Biochemist: The target is a bacterial thioesterase domain-containing protein, possibly just one domain of it: MNEKAFFWQVQNGQLPAPKAAATLGIRILAVDGEAGTIEVSFEAVEAFTNPVGNVQGGFLAAMLDDTMGPALASTLGEGEFAPTLNLNVSFHRPARVGTLLGRGRVERRGGQVCFLSAELEQAGKVVATATATALVSRV

The starting design is an 81-residue minibinder: SRIKQRLVEEIKELVREAARKVPGVDQQHVQALFPVAEAGASGDFKPETIENGQREVAEEAEFSEADIQEILTVLRKLLAQ

Where does it sit?

Structural biologist: On target strands carrying Leu85, Asn86, Arg108, Val113, Phe115 and Leu135, and on neighboring loops. Every structure and binding outcome here is computed, and none is measured.

On binder helix 2, Gln28, His29 and Ala32 meet target Phe115, while Pro35 and Ala39 cover Leu85. Phe45, in a binder loop, rests against target Pro83, Leu85 and Leu135. Helix 3 follows the target from Gly110 to Val113, and its Glu56 and Glu60 form salt bridges with target Arg108.

Biochemist: Taking the binder's mutations in turn, how does the variant with Arg6 to Gln and Asp44 to Ile compare with the start?

Structural biologist: It is predicted to bind far more weakly. Neither Arg6 in helix 1 nor Asp44 in a loop steadily touches the target, so the contacts don't explain why the variant has no reliable placement.

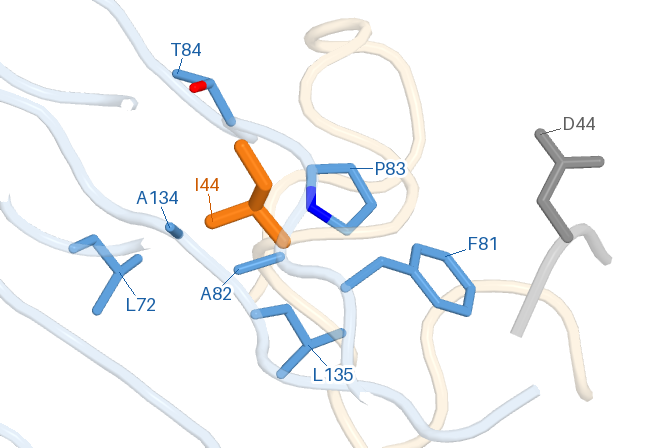
Asp44 to Ile is overlaid on the earlier pose, with the old side chain gray, the new one orange, and target residues including Phe81, Pro83 and Leu135 blue. In every panel, a dashed line is a polar contact in that particular model; the discussion ignores those that don't recur across predictions.

Biochemist: Would Pro35 to Leu with Glu70 to Lys strengthen the grip?

Structural biologist: No, the predicted grip is much weaker, so the starting design stays. Pro35 lies against target Leu85 and Asn86, while Glu70 in helix 4 makes no lasting contact. The variant's position is uncertain, and this pair alone cannot show which mutation matters.

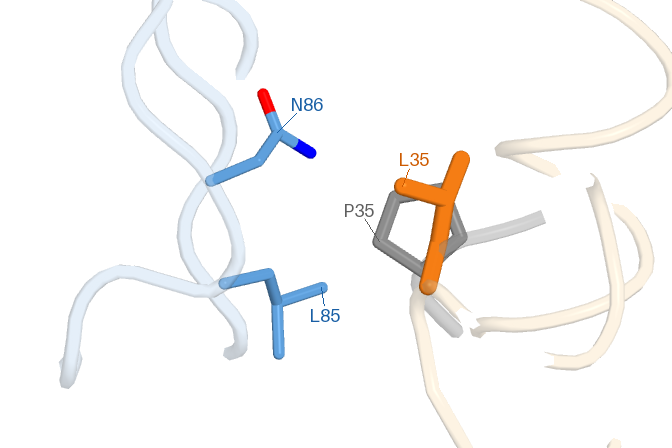
Pro35 to Leu is shown beside target Leu85 and Asn86.

Biochemist: Is Pro35 to Leu alone better, worse or the same?

Structural biologist: Far better in the prediction, and it becomes the best design so far. Leu35 keeps target Leu85 and Asn86 and also reaches Thr133. Leucine probably covers the strands more fully and suits a helix better than proline. That points to Lys70 as the previous variant's problem.

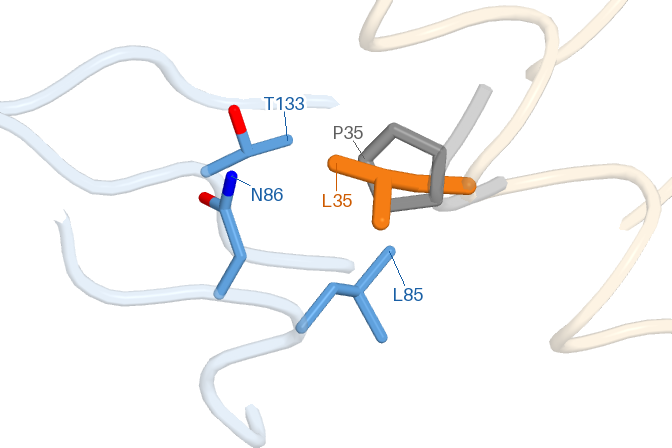
Pro35 to Leu is shown with target Leu85, Asn86 and Thr133.

Biochemist: With Leu35 carried forward, how does Glu60 to Ala compare?

Structural biologist: It is modelled to bind much more weakly. Alanine cannot replace Glu60's salt bridge to target Arg108, which may be why no dependable binding arrangement emerges.

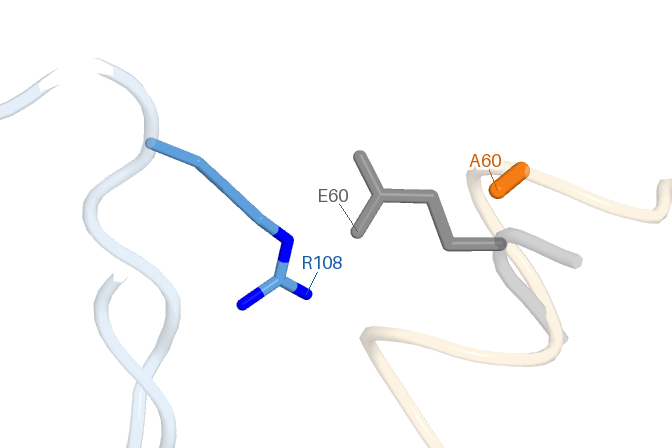
Glu60 to Ala is overlaid on the earlier pose beside target Arg108.

Biochemist: Would His29 to Leu tighten binding?

Structural biologist: No, predicted binding falls sharply, with no clear docking position. His29 lies against target Phe115, and leucine may be a poor substitute because it lacks the flat, polar ring.

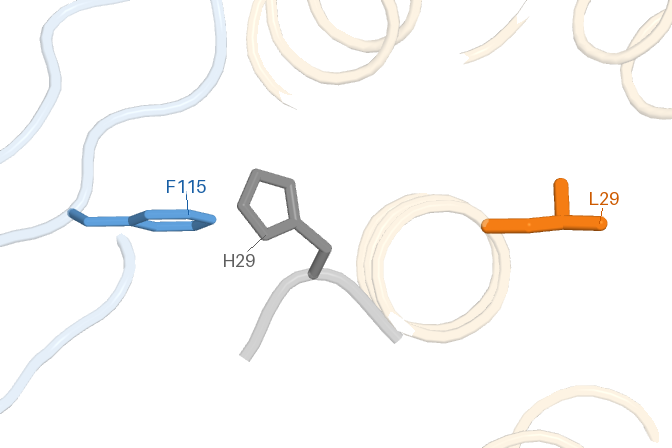
His29 to Leu is superimposed on the earlier pose beside target Phe115.

Biochemist: Is His29 to Tyr with Glu60 to Leu better, worse or the same?

Structural biologist: Far worse, as computed. Tyrosine offers target Phe115 a larger ring, while leucine gives up the charge pairing with target Arg108. The complex is uncertain, and either mutation could contribute.

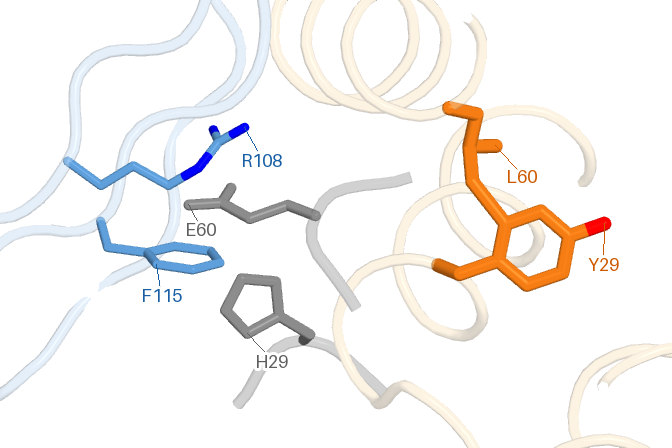
His29 to Tyr and Glu60 to Leu appear on the earlier pose with target Arg108 and Phe115.

Biochemist: Describe how Lys46 to Tyr with Glu56 to Tyr binds.

Structural biologist: Much more weakly in the prediction, without a settled placement. Loop residue Lys46 only grazes target Arg138, but Glu56 hydrogen-bonds to the target backbone at Gly111, Gln112 and Val113. A bulky ring may not fit there, though the mutations aren't separated.

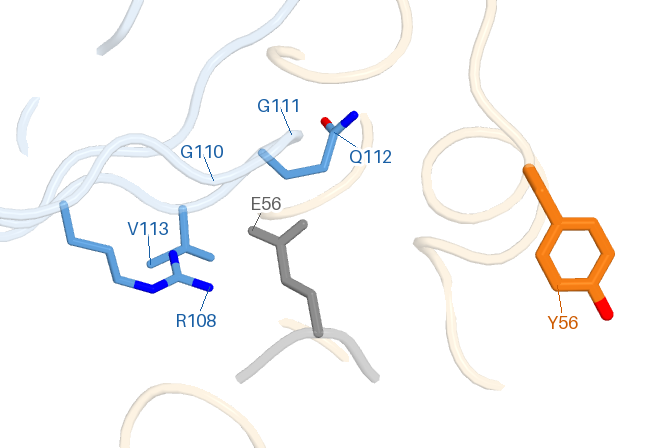
Glu56 to Tyr appears on the earlier pose with target Arg108 and Gly110 through Val113.

Biochemist: Would Val36 to Arg with Thr49 to Trp strengthen the grip?

Structural biologist: No, it is expected to weaken greatly. Val36 in helix 2 brushes target Val113, and Thr49 in helix 3 rests on target Leu135. Charge or bulk could disrupt this nonpolar patch, but the new contacts cannot be trusted.

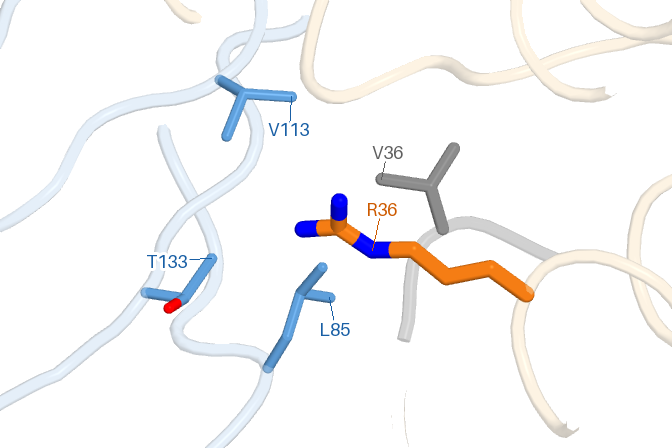
Val36 to Arg is overlaid on the earlier pose near target Leu85, Val113 and Thr133.

Biochemist: Is Gly53 to Ala better, worse or the same?

Structural biologist: Far worse, by prediction. Gly53 in helix 3 lightly touches target Gln112 and Val113. Perhaps even a methyl group prevents that close approach, although there is no reliable structure to confirm it.

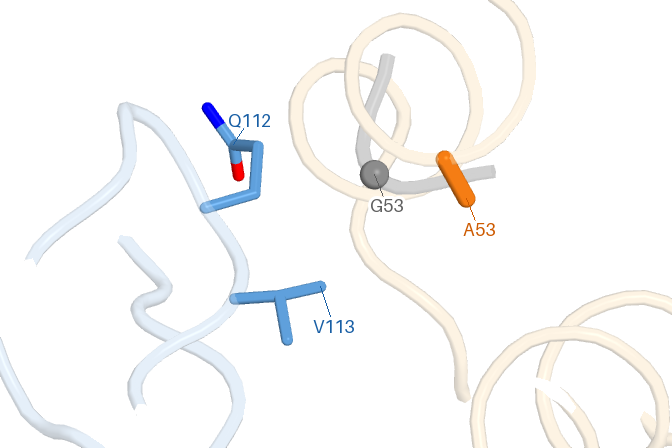
Gly53 to Ala appears on the earlier pose beside target Gln112 and Val113.

Biochemist: How does Glu56 to Leu compare with the best design so far?

Structural biologist: Its computed binding is far weaker, and its position is unclear. Leucine's side chain cannot make Glu56's hydrogen bonds to the target backbone from Gly111 to Val113, which suggests that they anchor the binder.

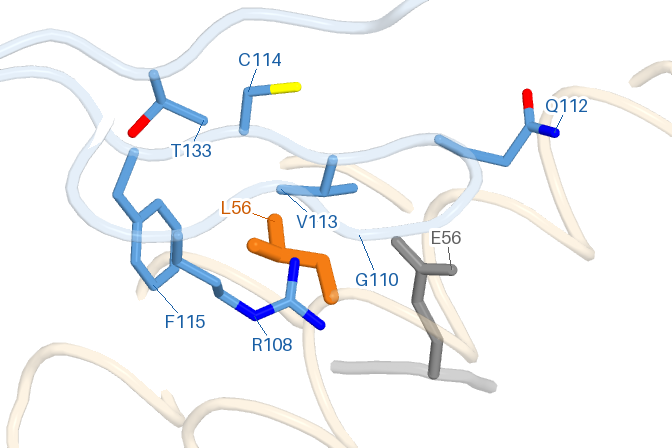
Glu56 to Leu appears on the earlier pose near target Gly110, Gln112 and Val113.

Biochemist: Would Gln28 to Leu with Gln31 to Leu improve binding?

Structural biologist: No, predicted binding drops steeply, leaving no convincing complex. Gln28 contacts target Phe115, and Gln31, also in helix 2, skims target Asn86 and Asn88. This edge may prefer polar groups, but neither mutation is isolated.

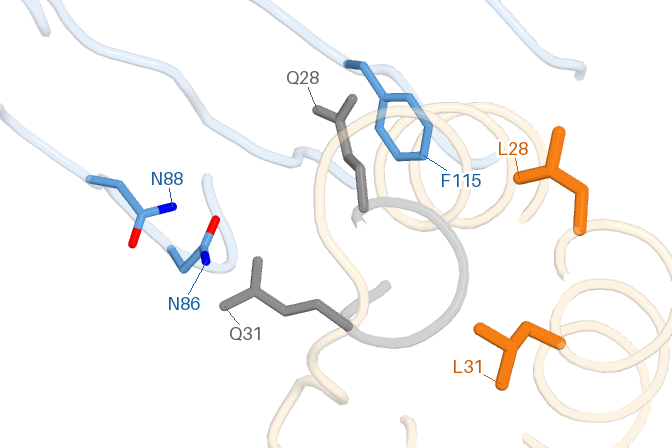
Gln28 to Leu and Gln31 to Leu appear on the earlier pose with target Asn86, Asn88 and Phe115.

Biochemist: Is Lys46 to Arg better, worse or the same?

Structural biologist: Far worse as modelled, with uncertain docking. The charge is preserved and Lys46 hardly meets target Arg138, so the contacts leave this unexplained.

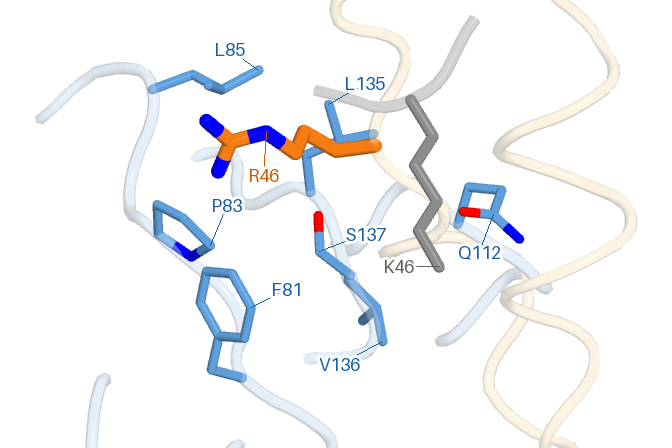
Lys46 to Arg appears on the earlier pose near target Pro83, Leu135 and Ser137.

Biochemist: Describe how Glu60 to Leu binds on its own.

Structural biologist: It is predicted to bind much more weakly, with no dependable placement. As with alanine, the likely cost is the salt bridge to target Arg108, and leucine's extra nonpolar surface apparently doesn't compensate.

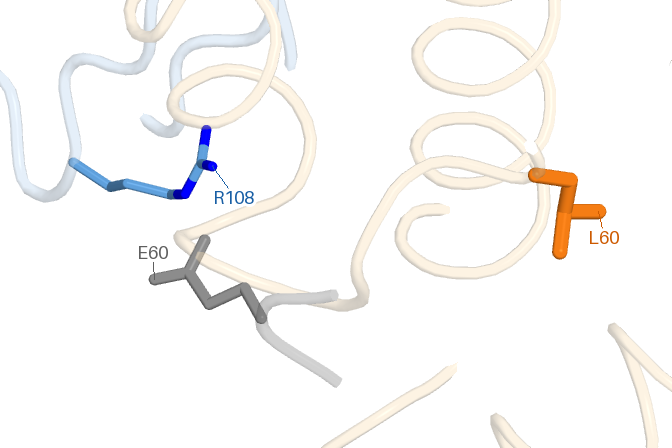
Glu60 to Leu is overlaid on the earlier pose beside target Arg108.

Biochemist: Would Glu56 to Gln strengthen the grip?

Structural biologist: No, predicted binding stays roughly where it is, and Glu56 is retained. Gln56 preserves the hydrogen bonds to the target backbone. Its packing keeps target Gly110 but shifts from Gly111 and Gln112 to Val113, while binder Leu35 loses target Thr133. Hydrogen bonding seems to matter more here than charge.

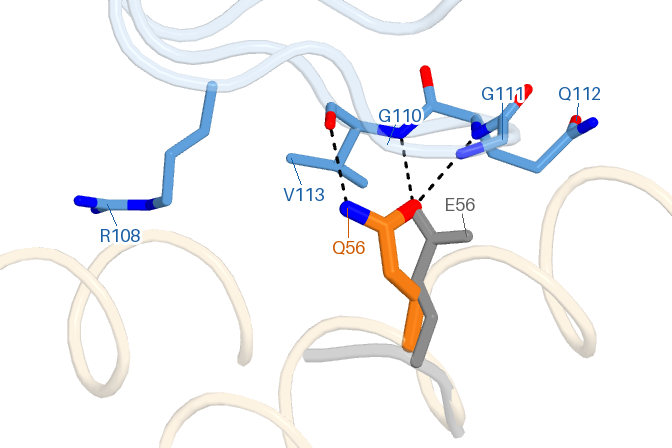
Glu56 to Gln is shown with target Arg108 and Gly110 through Val113.

Biochemist: Is His29 to Trp with Val57 to Tyr better, worse or the same?

Structural biologist: Far worse in the prediction. His29 meets target Phe115, and Val57 in helix 3 meets target Val113. Either larger side chain might crowd the interface, but the variant cannot be placed reliably.

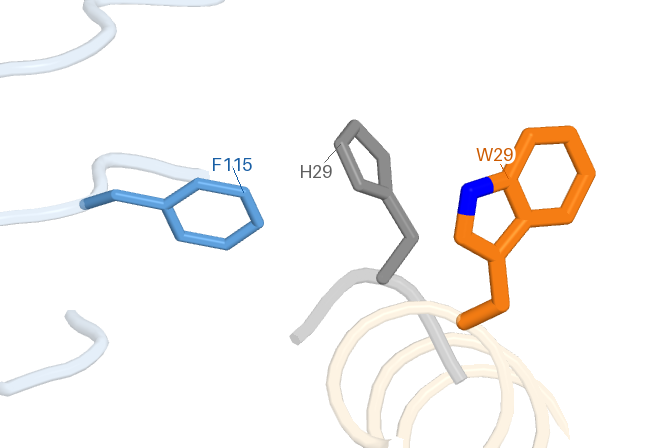
His29 to Trp is superimposed on the earlier pose beside target Phe115.

Biochemist: How does Thr49 to Asn with Glu60 to Trp compare?

Structural biologist: It is predicted to bind more tightly, so both join Leu35 in the best design so far. Asn49 trades threonine's contact with target Leu135 for packing against Gln112 and a hydrogen bond to Ser137. Trp60 gives up the salt bridge but spreads over target Arg108, Gly110, Val113 and Phe115. Binder Val36 now reaches target Leu135.

The broad ring may repay the lost charge pairing as alanine and leucine cannot, though neither mutation can be credited alone.

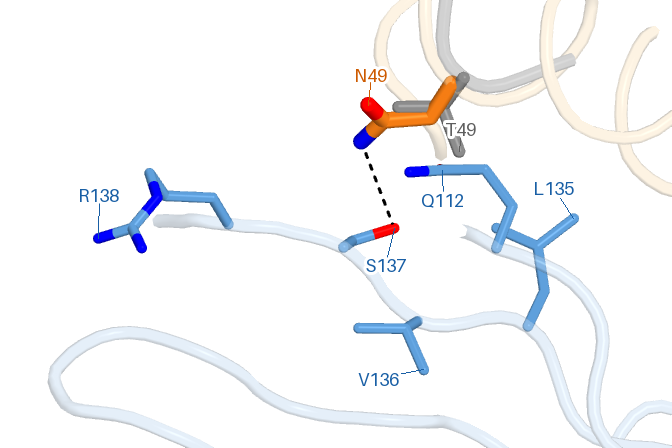
Thr49 to Asn is shown with target Gln112 and Leu135 through Arg138.

Biochemist: On that design, would Gln28 to Arg with His29 to Leu tighten binding?

Structural biologist: No, modelled binding is much weaker, with no clear arrangement. Both original residues touch target Phe115, and His29 here also hydrogen-bonds to target Arg108. Leucine cannot do that and already fares poorly alone, so Arg28's share is unknown.

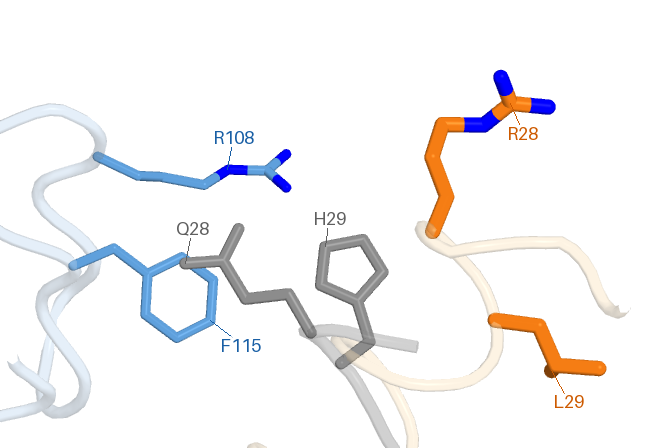
Gln28 to Arg and His29 to Leu appear on the earlier pose with target Arg108 and Phe115.

Biochemist: Is Leu35 to Gly with Lys46 to Arg better, worse or the same?

Structural biologist: Far worse, as computed. Gly35 only grazes target Leu85 and Asn86, and Arg46 loses the hydrogen bond Lys46 now makes to target Arg138's backbone. Binder Ala32 gains target Thr133, but His29 loses its bond to target Arg108, and Val36 and Ala39 leave target Leu135 and Leu85, respectively. Helix 2 seems less well seated, though both mutations may contribute.

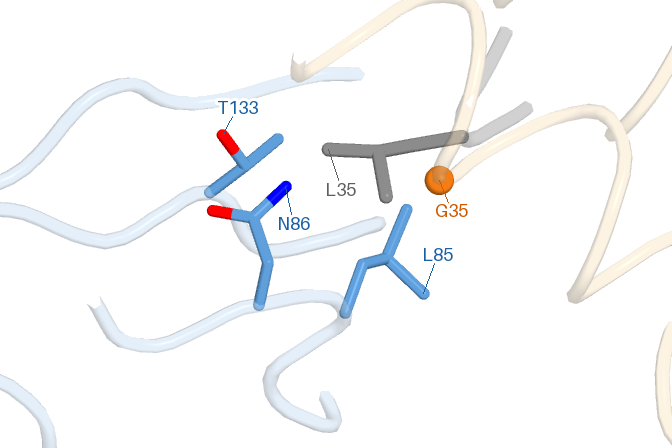
Leu35 to Gly is shown with target Leu85, Asn86 and Thr133.

Biochemist: Describe how Gln28 to Arg with Trp60 to Leu binds.

Structural biologist: Far more weakly by prediction, so neither is kept. Leucine probably cannot span Trp60's patch around target Arg108 and Val113, while Arg28 may disturb the contact with target Phe115. The placement is doubtful, and the effects aren't separable.

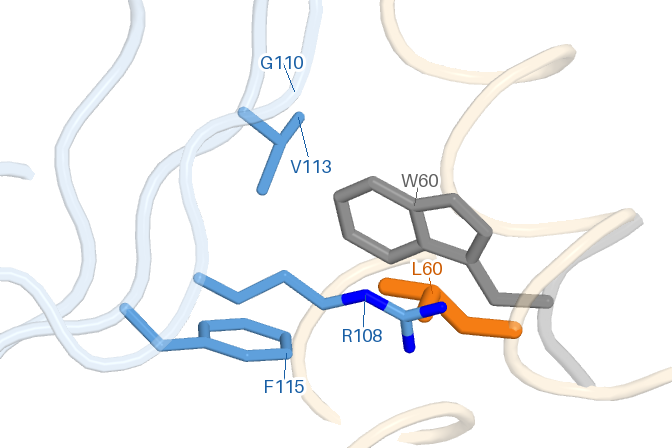
Trp60 to Leu appears on the earlier pose with target Arg108, Gly110, Val113 and Phe115.

Biochemist: Which design is best overall?

Structural biologist: The one with Pro35 to Leu, Thr49 to Asn and Glu60 to Trp. It has a confidently modelled interface and far better predicted binding than the start: SRIKQRLVEEIKELVREAARKVPGVDQQHVQALFLVAEAGASGDFKPENIENGQREVAEWAEFSEADIQEILTVLRKLLAQ

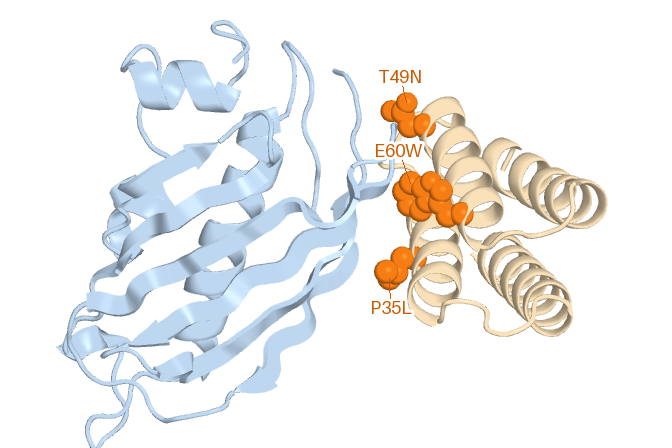
The final complex shows the target in pale blue, the binder in pale orange and the changed side chains as orange spheres.

Biochemist: What does this target want from a binder?

Structural biologist: The predictions favor nonpolar cover around target Leu85, Thr133 and Leu135, supplied by binder Leu35 with Val36, Ala39 and Phe45. Around target Arg108, Val113 and Phe115, they favor the rings of binder His29 and Trp60, supported by Gln28, Ala32 and Val57, though Trp60's benefit appears only together with Asn49. For the target's loops they favor hydrogen bonding: glutamate or glutamine at binder position 56, Asn49 toward target Ser137, and Lys46 toward target Arg138.

In the binder, they disfavor leucine at 29 or 56, alanine or leucine at 60, arginine at 46, and even alanine in place of Gly53. Residues without steady contacts also need care, since mutations there can sharply weaken predicted binding.